Changing a helical minibinder against pyridoxamine 5'-phosphate oxidase

A binder for this site on pyridoxamine 5'-phosphate oxidase, from Actinomycetota, has to cope with mixed chemistry. Aromatic rings, prolines and other nonpolar groups lie beside charged side chains and loops with exposed backbone. Covering the nonpolar parts releases water, but any polar group buried along the way needs a new partner. Everything said here about structure and binding comes from computed predictions, not from measurements.

The target sequence: MARWSEFAEVEPRLAQVVHQLLYQYGPGLAYLATVRPDGGPRVHPVSPVINNGGLYCFIIDSPKRGDLERDGRYALHAFPPENSDDEAYLSGRAARVTNSLVITRLASEMRAEPRVDWRLYEFSVEVAMAVRRGSAPTSAESDDPRARRVWRERGIPVRG

The starting binder, 63 residues in three helices: MSEEEIREEVREAMEEVAEELAENDDGSPKETFKIIRKALKKIRKEFDEEDAEKIEQIFAFGF

Predicted structure:
């Protein structure tokens, strides 16, 4: 399972587009999809953080946190831009971070509220996708207004 | 702005959004996006760039 930095190393252009779309409104913002106890989907906003080679969320006590503790499968979709039809999508697995040095440093750096009951989760990247007005390097002078790009980590198995 | 002043502004913004989200009968992602976007625009309008960035980041972690 790839950390953000490992994904970005093999797909730097796609990672840059995803990063830009996650941060387009200032802080990182996306819809997070999780798996409910009955197996159904749940969708809600979160603030992803790309830092220290990882993709993280500070997640408050909430139904989505309970979902991730039980079943780490997730998807993230960037908020829609005001001025384009660009999209960014990630999926993979979330795991709670338990290393107190990592938690303390990231929380201090990002100014996470110390009096709120949040937990820190790192999100692996197994699938990444973007839709953008892009140009391929081989099409040097023009942009494709709606290029769609998909990356998958080494043939990730499809499981029910 | 002082750190305490920044966190007070975040608390006020979170309370306003929490009230609007509680009133959102359909609970849709579209309505949630609109409420969050509105709050971010208000913060950017009321504060200079440096202070707004701090307020926005802490505010976003409330989700």
């Amino acid at each position: 399972m790839a950390r953000w930095s490992e994904f970005a190393e093999v797909e730097p252009r796609l990672a840059q587009v995803v990063h830009q779309l996650l941060y387009q409104y200032g802080p990182g913002l996306a819809y997070l999809a999780t798996v409910r106890p009955d197996g159904g989907p749940r969708v809600h906003p979160v603030s992803p953080v790309i830092n220290n080679g990882g993709l993280y969320c500070f997640i408050i006590d909430s139904p989505k946190r309970g979902d991730l503790e039980r079943d780490g499968r997730y998807a993230l979709h960037a908020f829609p831009p005001e001025n384009s039809d660009d999209e960014a999508y990630l999926s993979g697995r979330a795991a709670r971070v338990t290393n107190s040095l990592v938690i303390t440093r990231l929380a201090s750096e990002m100014r996470a509220e110390p009096r709120v009951d949040w937990r820190l989760y790192e999100f692996s990247v197994e699938v990444a996708m973007a839709v953008r007005r892009g140009s391929a390097p081989t099409s040097a002078e023009s942009d494709d207004p709606r290029a769609r790009r998909v990356w998958r980590e080494r043939g990730i198995p499809v499981r029910g | 702005m002082s750190e305490e002043e920044i966190r007070e502004e975040v608390r006020e913004a979170m309370e306003e959004v929490a009230e609007e989200l509680a009133e959102n009968d359909d609970g849709s992602p579209k309505e949630t996006f609109k409420i969050i976007r509105k709050a971010l625009k208000k913060i950017r309008k009321e504060f200079d760039e440096e202070d707004a960035e701090k307020i926005e980041q802490i505010f976003a972690f409330g989700f």

In the starting model, the binder's second helix lay against target Y25, Y31, P45 and F79, its third reached P27, F58 and M110, and its first met R111 and E113. Each step changed the current lead, initially this starting design, and was compared with it. All changes were to the binder.

Step 1 combined G27Y, F33Q and K54A and was predicted to impair binding severely. Loop residue G27 had made no steady contact, F33 had rested against target Y25, F79 and P80, and K54 had lain by target R111. The variant could not be placed reliably. Glycine allows backbone angles that tyrosine disfavors, so the loop may have suffered, but no single change could be blamed.

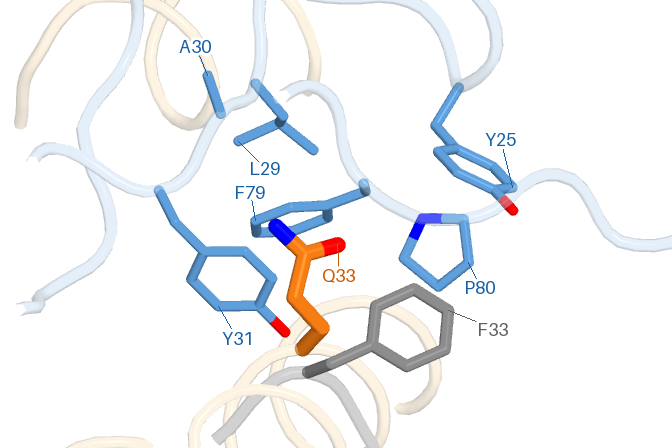
F33Q, laid onto the earlier pose near target Y25, Y31, F79 and P80, with the old side chain gray, the new one orange and target residues blue. The close-ups each come from a single predicted structure, whose polar contacts are dashed; the description keeps to bonds found in a majority of the models.

Step 2, K30R with F61M, was predicted to improve binding and became the current lead. Position 30 only grazed target Y31 with either residue. In helix 3, M61 kept phenylalanine's contacts with target F58, M110 and A112 but gave up S47 and V49, while binder Q57 gained a hydrogen bond to the M110 backbone. Flexible methionine may have fitted this nonpolar patch more easily, although its effect was not separated from that of K30R.

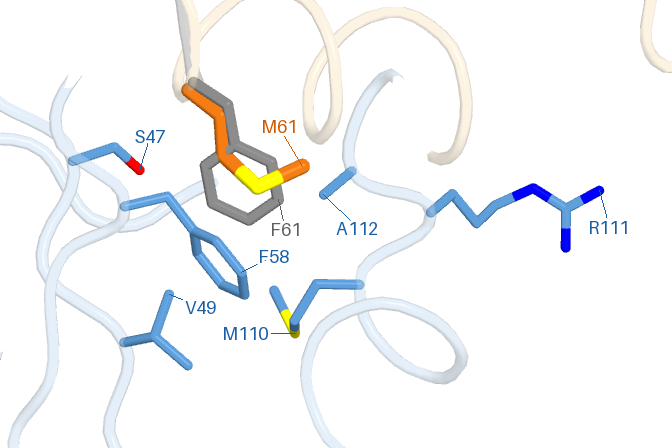
F61M among target S47, V49, F58, M110 and A112.

In step 3, E3D and R37Y were predicted to leave binding about the same, and the lead stood. The shorter D3 lost the salt bridge to target R111. Y37, in helix 2, still touched target Y25 and E82, with a hydrogen bond to E82 replacing arginine's salt bridge. Binder K41 also lost its bridge to E82, and I36 and L40 lost some packing. These ion pairs seemed dispensable, perhaps because water competes well for exposed charges.

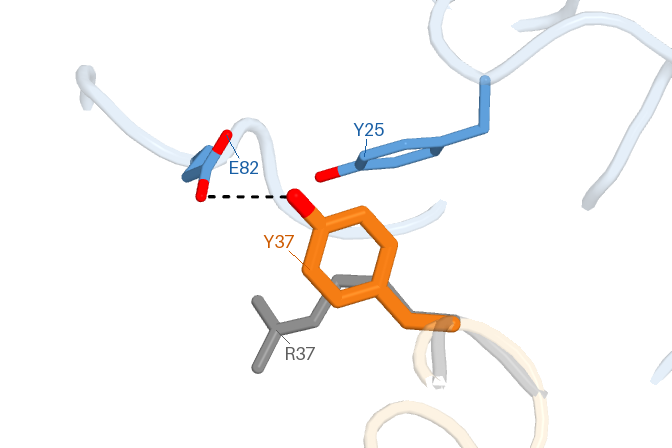
R37Y beside target Y25 and E82.

Step 4 paired F33L with F63E, and predicted binding was greatly impaired. No dependable arrangement of the complex emerged. In the lead, the binder's terminal F63 covered target P45 and hydrogen-bonded through its backbone to target K64. Glutamate would bring a charge to that nonpolar contact, a plausible cost, though the simultaneous loss of the ring at 33 might also have mattered.

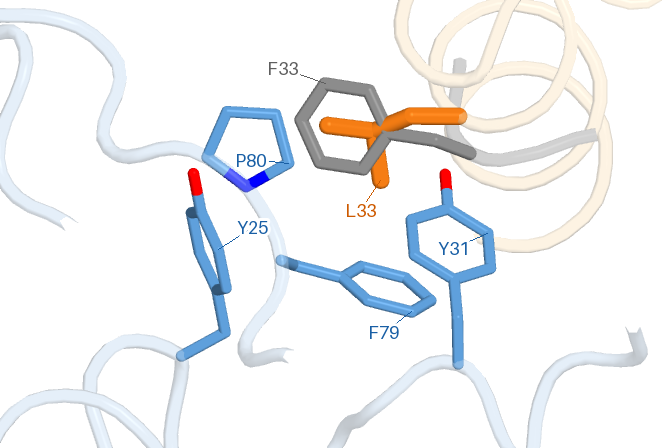
F33L near target Y25, Y31, F79 and P80.

R44H and F63Y, in step 5, were predicted to impair binding sharply. R44, in helix 2, had donated a hydrogen bond to the backbone of target Y25, which the shorter histidine might not reach. Tyrosine added a hydroxyl to the ring that had covered target P45. With the variant's position uncertain, neither explanation could be checked.

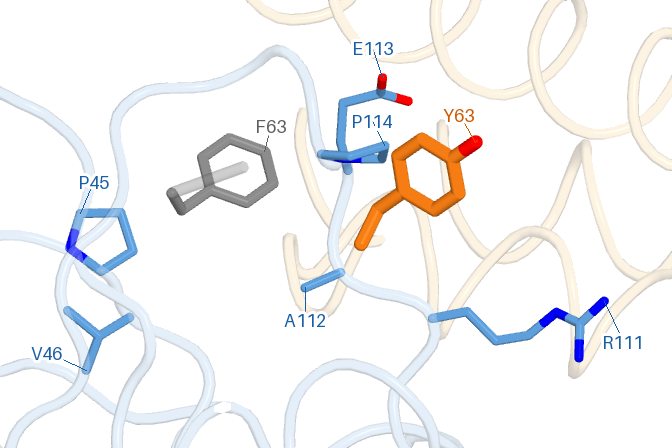
F63Y, laid onto the earlier pose near target P45, V46 and A112.

Step 6 brought R7K, R37Y and M61Y, with a large predicted impairment of binding. R7, in helix 1, had bonded to the backbone of target R111 and paired with E113, while M61 had sat against target F58, M110 and A112. The model offered no trustworthy replacement for these contacts. Since R37Y had been tolerated in step 3, suspicion fell on lysine's more limited hydrogen bonding or on a bulky, polar tyrosine at 61.

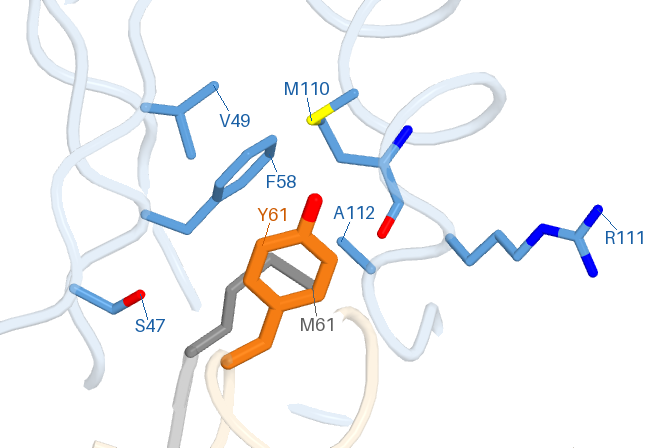
M61Y among target S47, F58, M110 and A112.

For step 7, P29L, R37L and K41R were together predicted to improve binding, giving a new lead. Early in helix 2, binder L29 kept proline's packing and backbone hydrogen bond with target Y31 and also reached V43. L37 stayed against target Y25 without the salt bridge to E82, whereas R41 retained its own bridge to E82. Binder L40 slipped off target P27. Wider nonpolar coverage at 29 could explain the gain, but it was not tested alone.

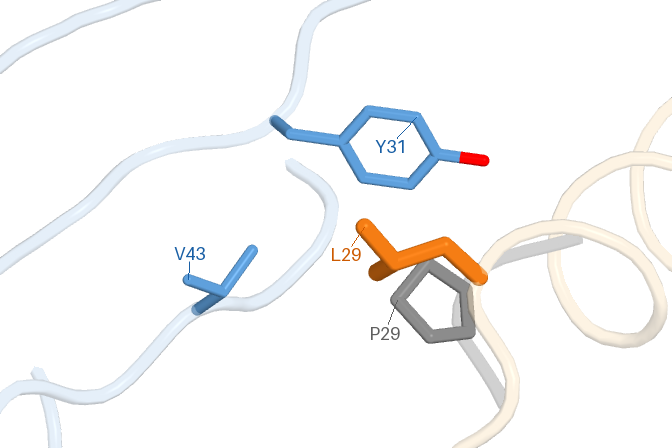
P29L beside target Y31 and V43.

Step 8 made the single change F33Q, which was predicted to improve binding and was carried forward. Phenylalanine had offered only packing, against target Y25, F79 and P80. Glutamine kept the F79 contact and formed hydrogen bonds to target Y31 and the P80 backbone. Elsewhere, binder L40 regained target P27 and binder T32 left P45. An amide can both donate and accept hydrogen bonds, so it probably satisfied polar groups that the ring could not. The same change had been part of step 1, which suggests that its companions or the earlier background caused that result.

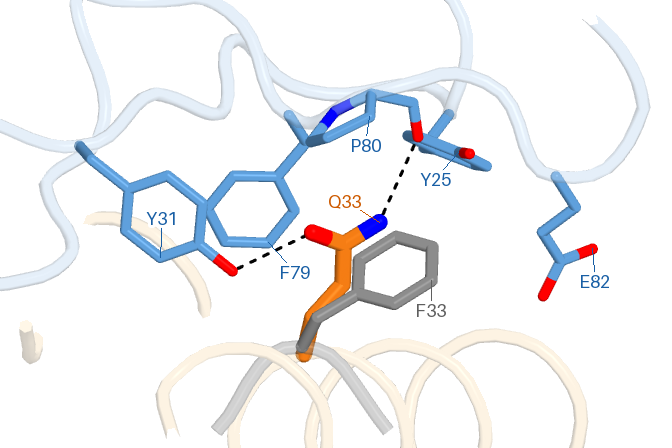
F33Q among target Y25, Y31, F79 and P80.

Step 9 introduced L37F, R44I and F63Y and was predicted to impair binding heavily. The complex had no well-defined arrangement. Phenylalanine added bulk where L37 had met target Y25 and E82, isoleucine could not supply R44's hydrogen bond to the Y25 backbone, and tyrosine again altered the group covering target P45. As in step 5, positions 44 and 63 changed together, so their effects stayed entangled.

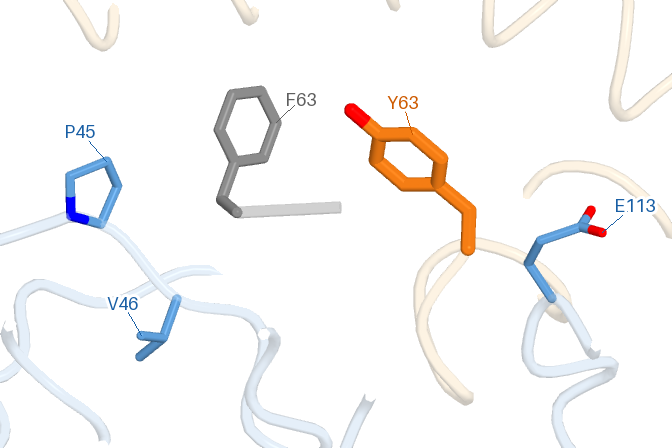
F63Y, laid onto the earlier pose near target P45, V46 and E113.

With K54A and F63L in step 10, binding was predicted to improve, and this variant took over as the current lead. K54, in helix 3, had held its positive charge close to target R111, whereas alanine hardly reached that residue and presumably relieved the repulsion. L63 preserved both the packing against target P45 and the backbone hydrogen bond to K64, and binder T32 returned to P45. The credit could not be divided, but position 63 evidently did not need an aromatic ring.

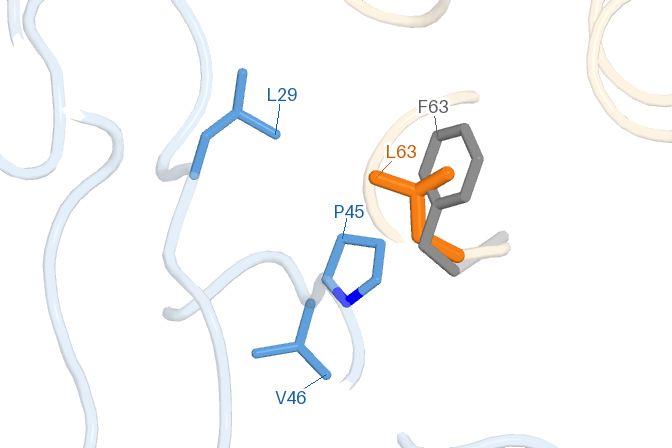
F63L near target L29, P45 and V46.

Step 11, M61L alone, was predicted to make little difference to binding and was not kept. Leucine touched the same target residues as methionine, namely F58, M110 and A112, while binder R7 came near the like charge of target R111. The patch appeared to accept either medium-sized nonpolar side chain.

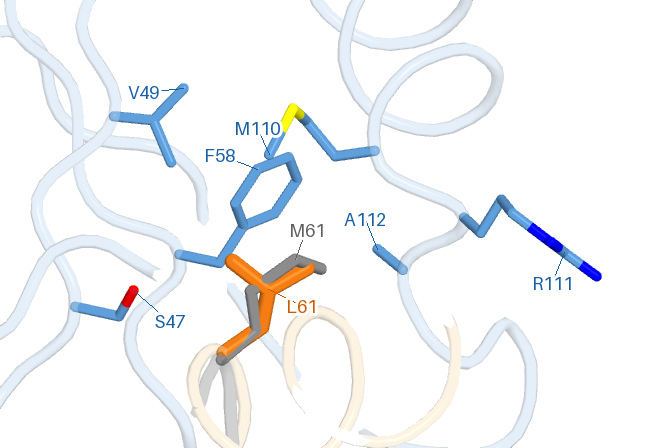
M61L among target F58, M110 and A112.

Step 12 combined E4D with M61L, and predicted binding was essentially unchanged, so the lead remained. Position 4, in helix 1, had no lasting contact with the target as either acid, and L61 repeated the contacts of step 11. Shortening a side chain outside the interface, while keeping its charge, had no evident consequence.

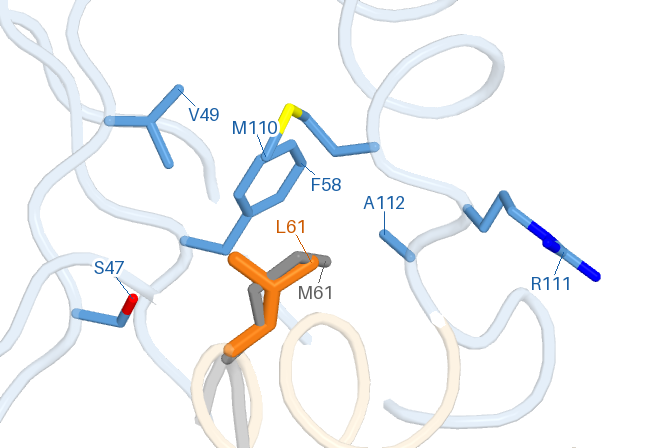
M61L, here made with E4D, beside target F58, M110 and A112.

L63S, the only change in step 13, was predicted to impair binding markedly. Serine merely brushed target H44, P45 and K64, losing leucine's packing against P45 and the backbone hydrogen bond to K64. Binder M61 also lost target A112. A substantial nonpolar side chain probably anchored the binder's end, holding both its backbone and its neighbors in place.

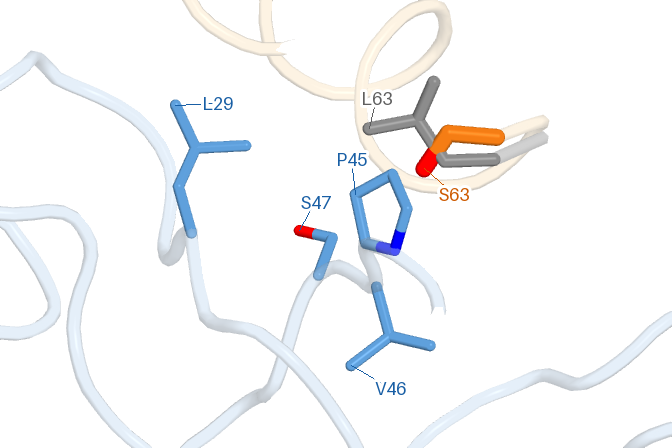
L63S near target L29, P45, V46 and S47.

In step 14, I36E with A60S was predicted to impair binding drastically. I36, in helix 2, had nestled among target L29, P45 and F79, and A60, in helix 3, had lain against target P27. Both changes put polar groups into nonpolar contacts, and the binder could no longer be positioned with confidence. Stripping water from a charged glutamate seemed the greater cost, although serine may have contributed.

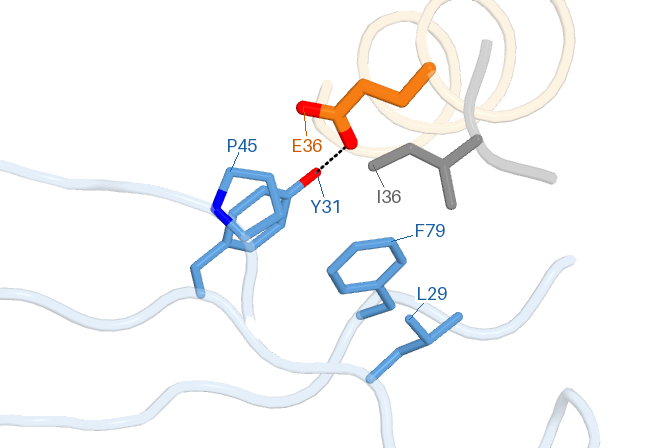
I36E among target L29, Y31, P45 and F79.

Step 15 joined R7M to I36P, and the predicted impairment of binding was again large. No credible complex was obtained. Methionine could make neither R7's hydrogen bond to the backbone of target R111 nor its salt bridge to E113. Proline lacks the backbone NH that a helix needs, so at 36 it may have distorted helix 2 as well as removing isoleucine's packing.

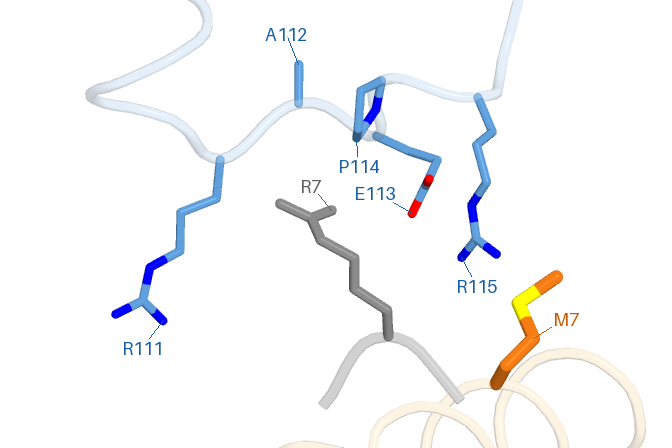
R7M, laid onto the earlier pose near target R111, E113 and P114.

The changes in step 16, I36V and A60T, were predicted to impair binding, though less than those of the preceding step. Valine, one carbon smaller, kept target L29 and F79 but lost P45. T60 retained target P27, added L29 and hydrogen-bonded to S47, while binder E56 lost P27. The new hydrogen bond did not ensure a gain, perhaps because valine left a gap or threonine crowded its neighbors.

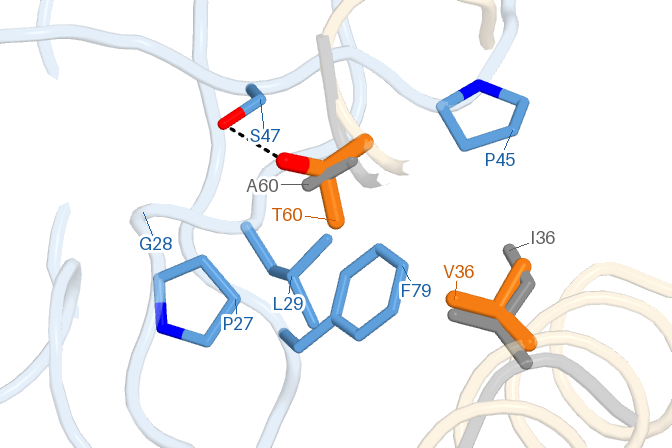
A60T and I36V among target P27, L29, P45, S47 and F79.

Step 17 tested R44Y by itself, and binding was predicted to be strongly impaired. Arginine had reached the backbone of target Y25, whereas the tyrosine variant found no reliable placement. Histidine and isoleucine at 44 had also appeared in badly impaired designs, and here the position was isolated. Arginine's long, flexible chain and its hydrogen-bond donors were probably hard to replace.

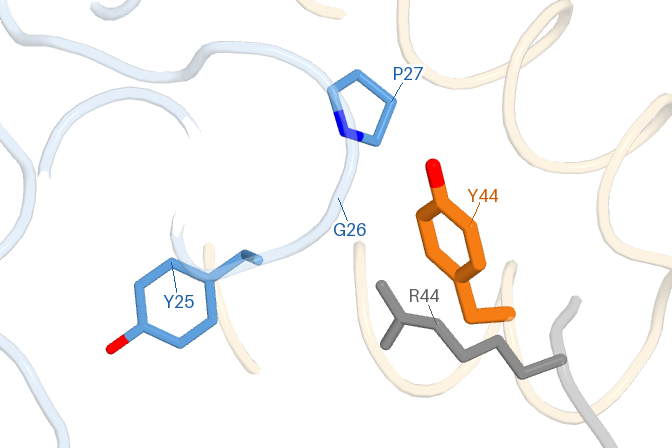
R44Y beside target Y25, G26 and P27.

Step 18 combined R7F, T32I and M61L and was predicted to leave binding much as it was, so the lead was retained. F7 gave up arginine's polar bonds and leaned against target E113 and P114, while binder R11 formed a salt bridge to E113. I32 touched target P45 as threonine had, and L61 matched methionine's contacts. R7 was thus replaceable in this setting, possibly with help from R11, which made I36P the likelier cause in step 15.

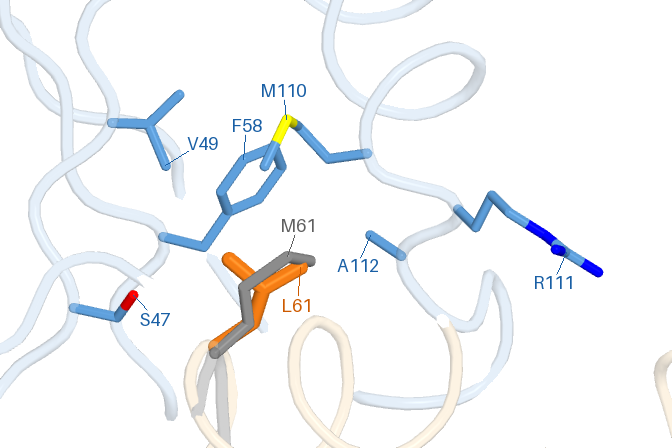
M61L, here made with R7F and T32I, near target F58, M110 and A112.

The best design overall came from step 10 and carried P29L, K30R, F33Q, R37L, K41R, K54A, F61M and F63L. It had a confidently modelled interface and was predicted to bind far better than the start.

Its sequence: MSEEEIREEVREAMEEVAEELAENDDGSLRETQKIILKALRKIRKEFDEEDAEAIEQIFAMGL

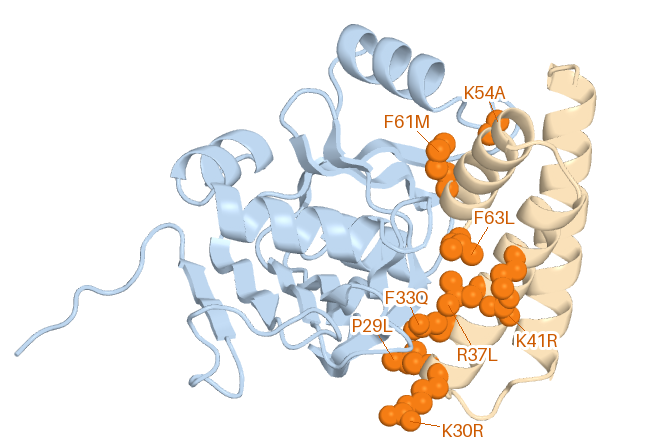
The whole final complex, with the target pale blue, the binder pale orange and side chains that differ from the start as orange spheres.

For this target, the predictions favor well-fitted nonpolar side chains at the center of the interface. On the binder, that means isoleucine at 36 against target L29, P45 and F79, leucine at 63 over P45, and methionine or leucine at 61 against F58, M110 and A112. Binder L29 beside target Y31 and V43, A60 against P27, and an uncharged residue at 54 near R111 are also favored, although these were only tested alongside other changes. The best-supported polar residues are glutamine at 33, bonding to target Y31 and the P80 backbone, and arginine at 44, bonding to the Y25 backbone. Salt bridges from binder positions 3, 7 and 37 appeared less important.

The predictions argue most directly against serine at 63 and tyrosine at 44. With less certainty, they also disfavor charge at 36 or 63, proline at 36, tyrosine at 27, 61 or 63, and a smaller residue at 36 combined with a larger one at 60.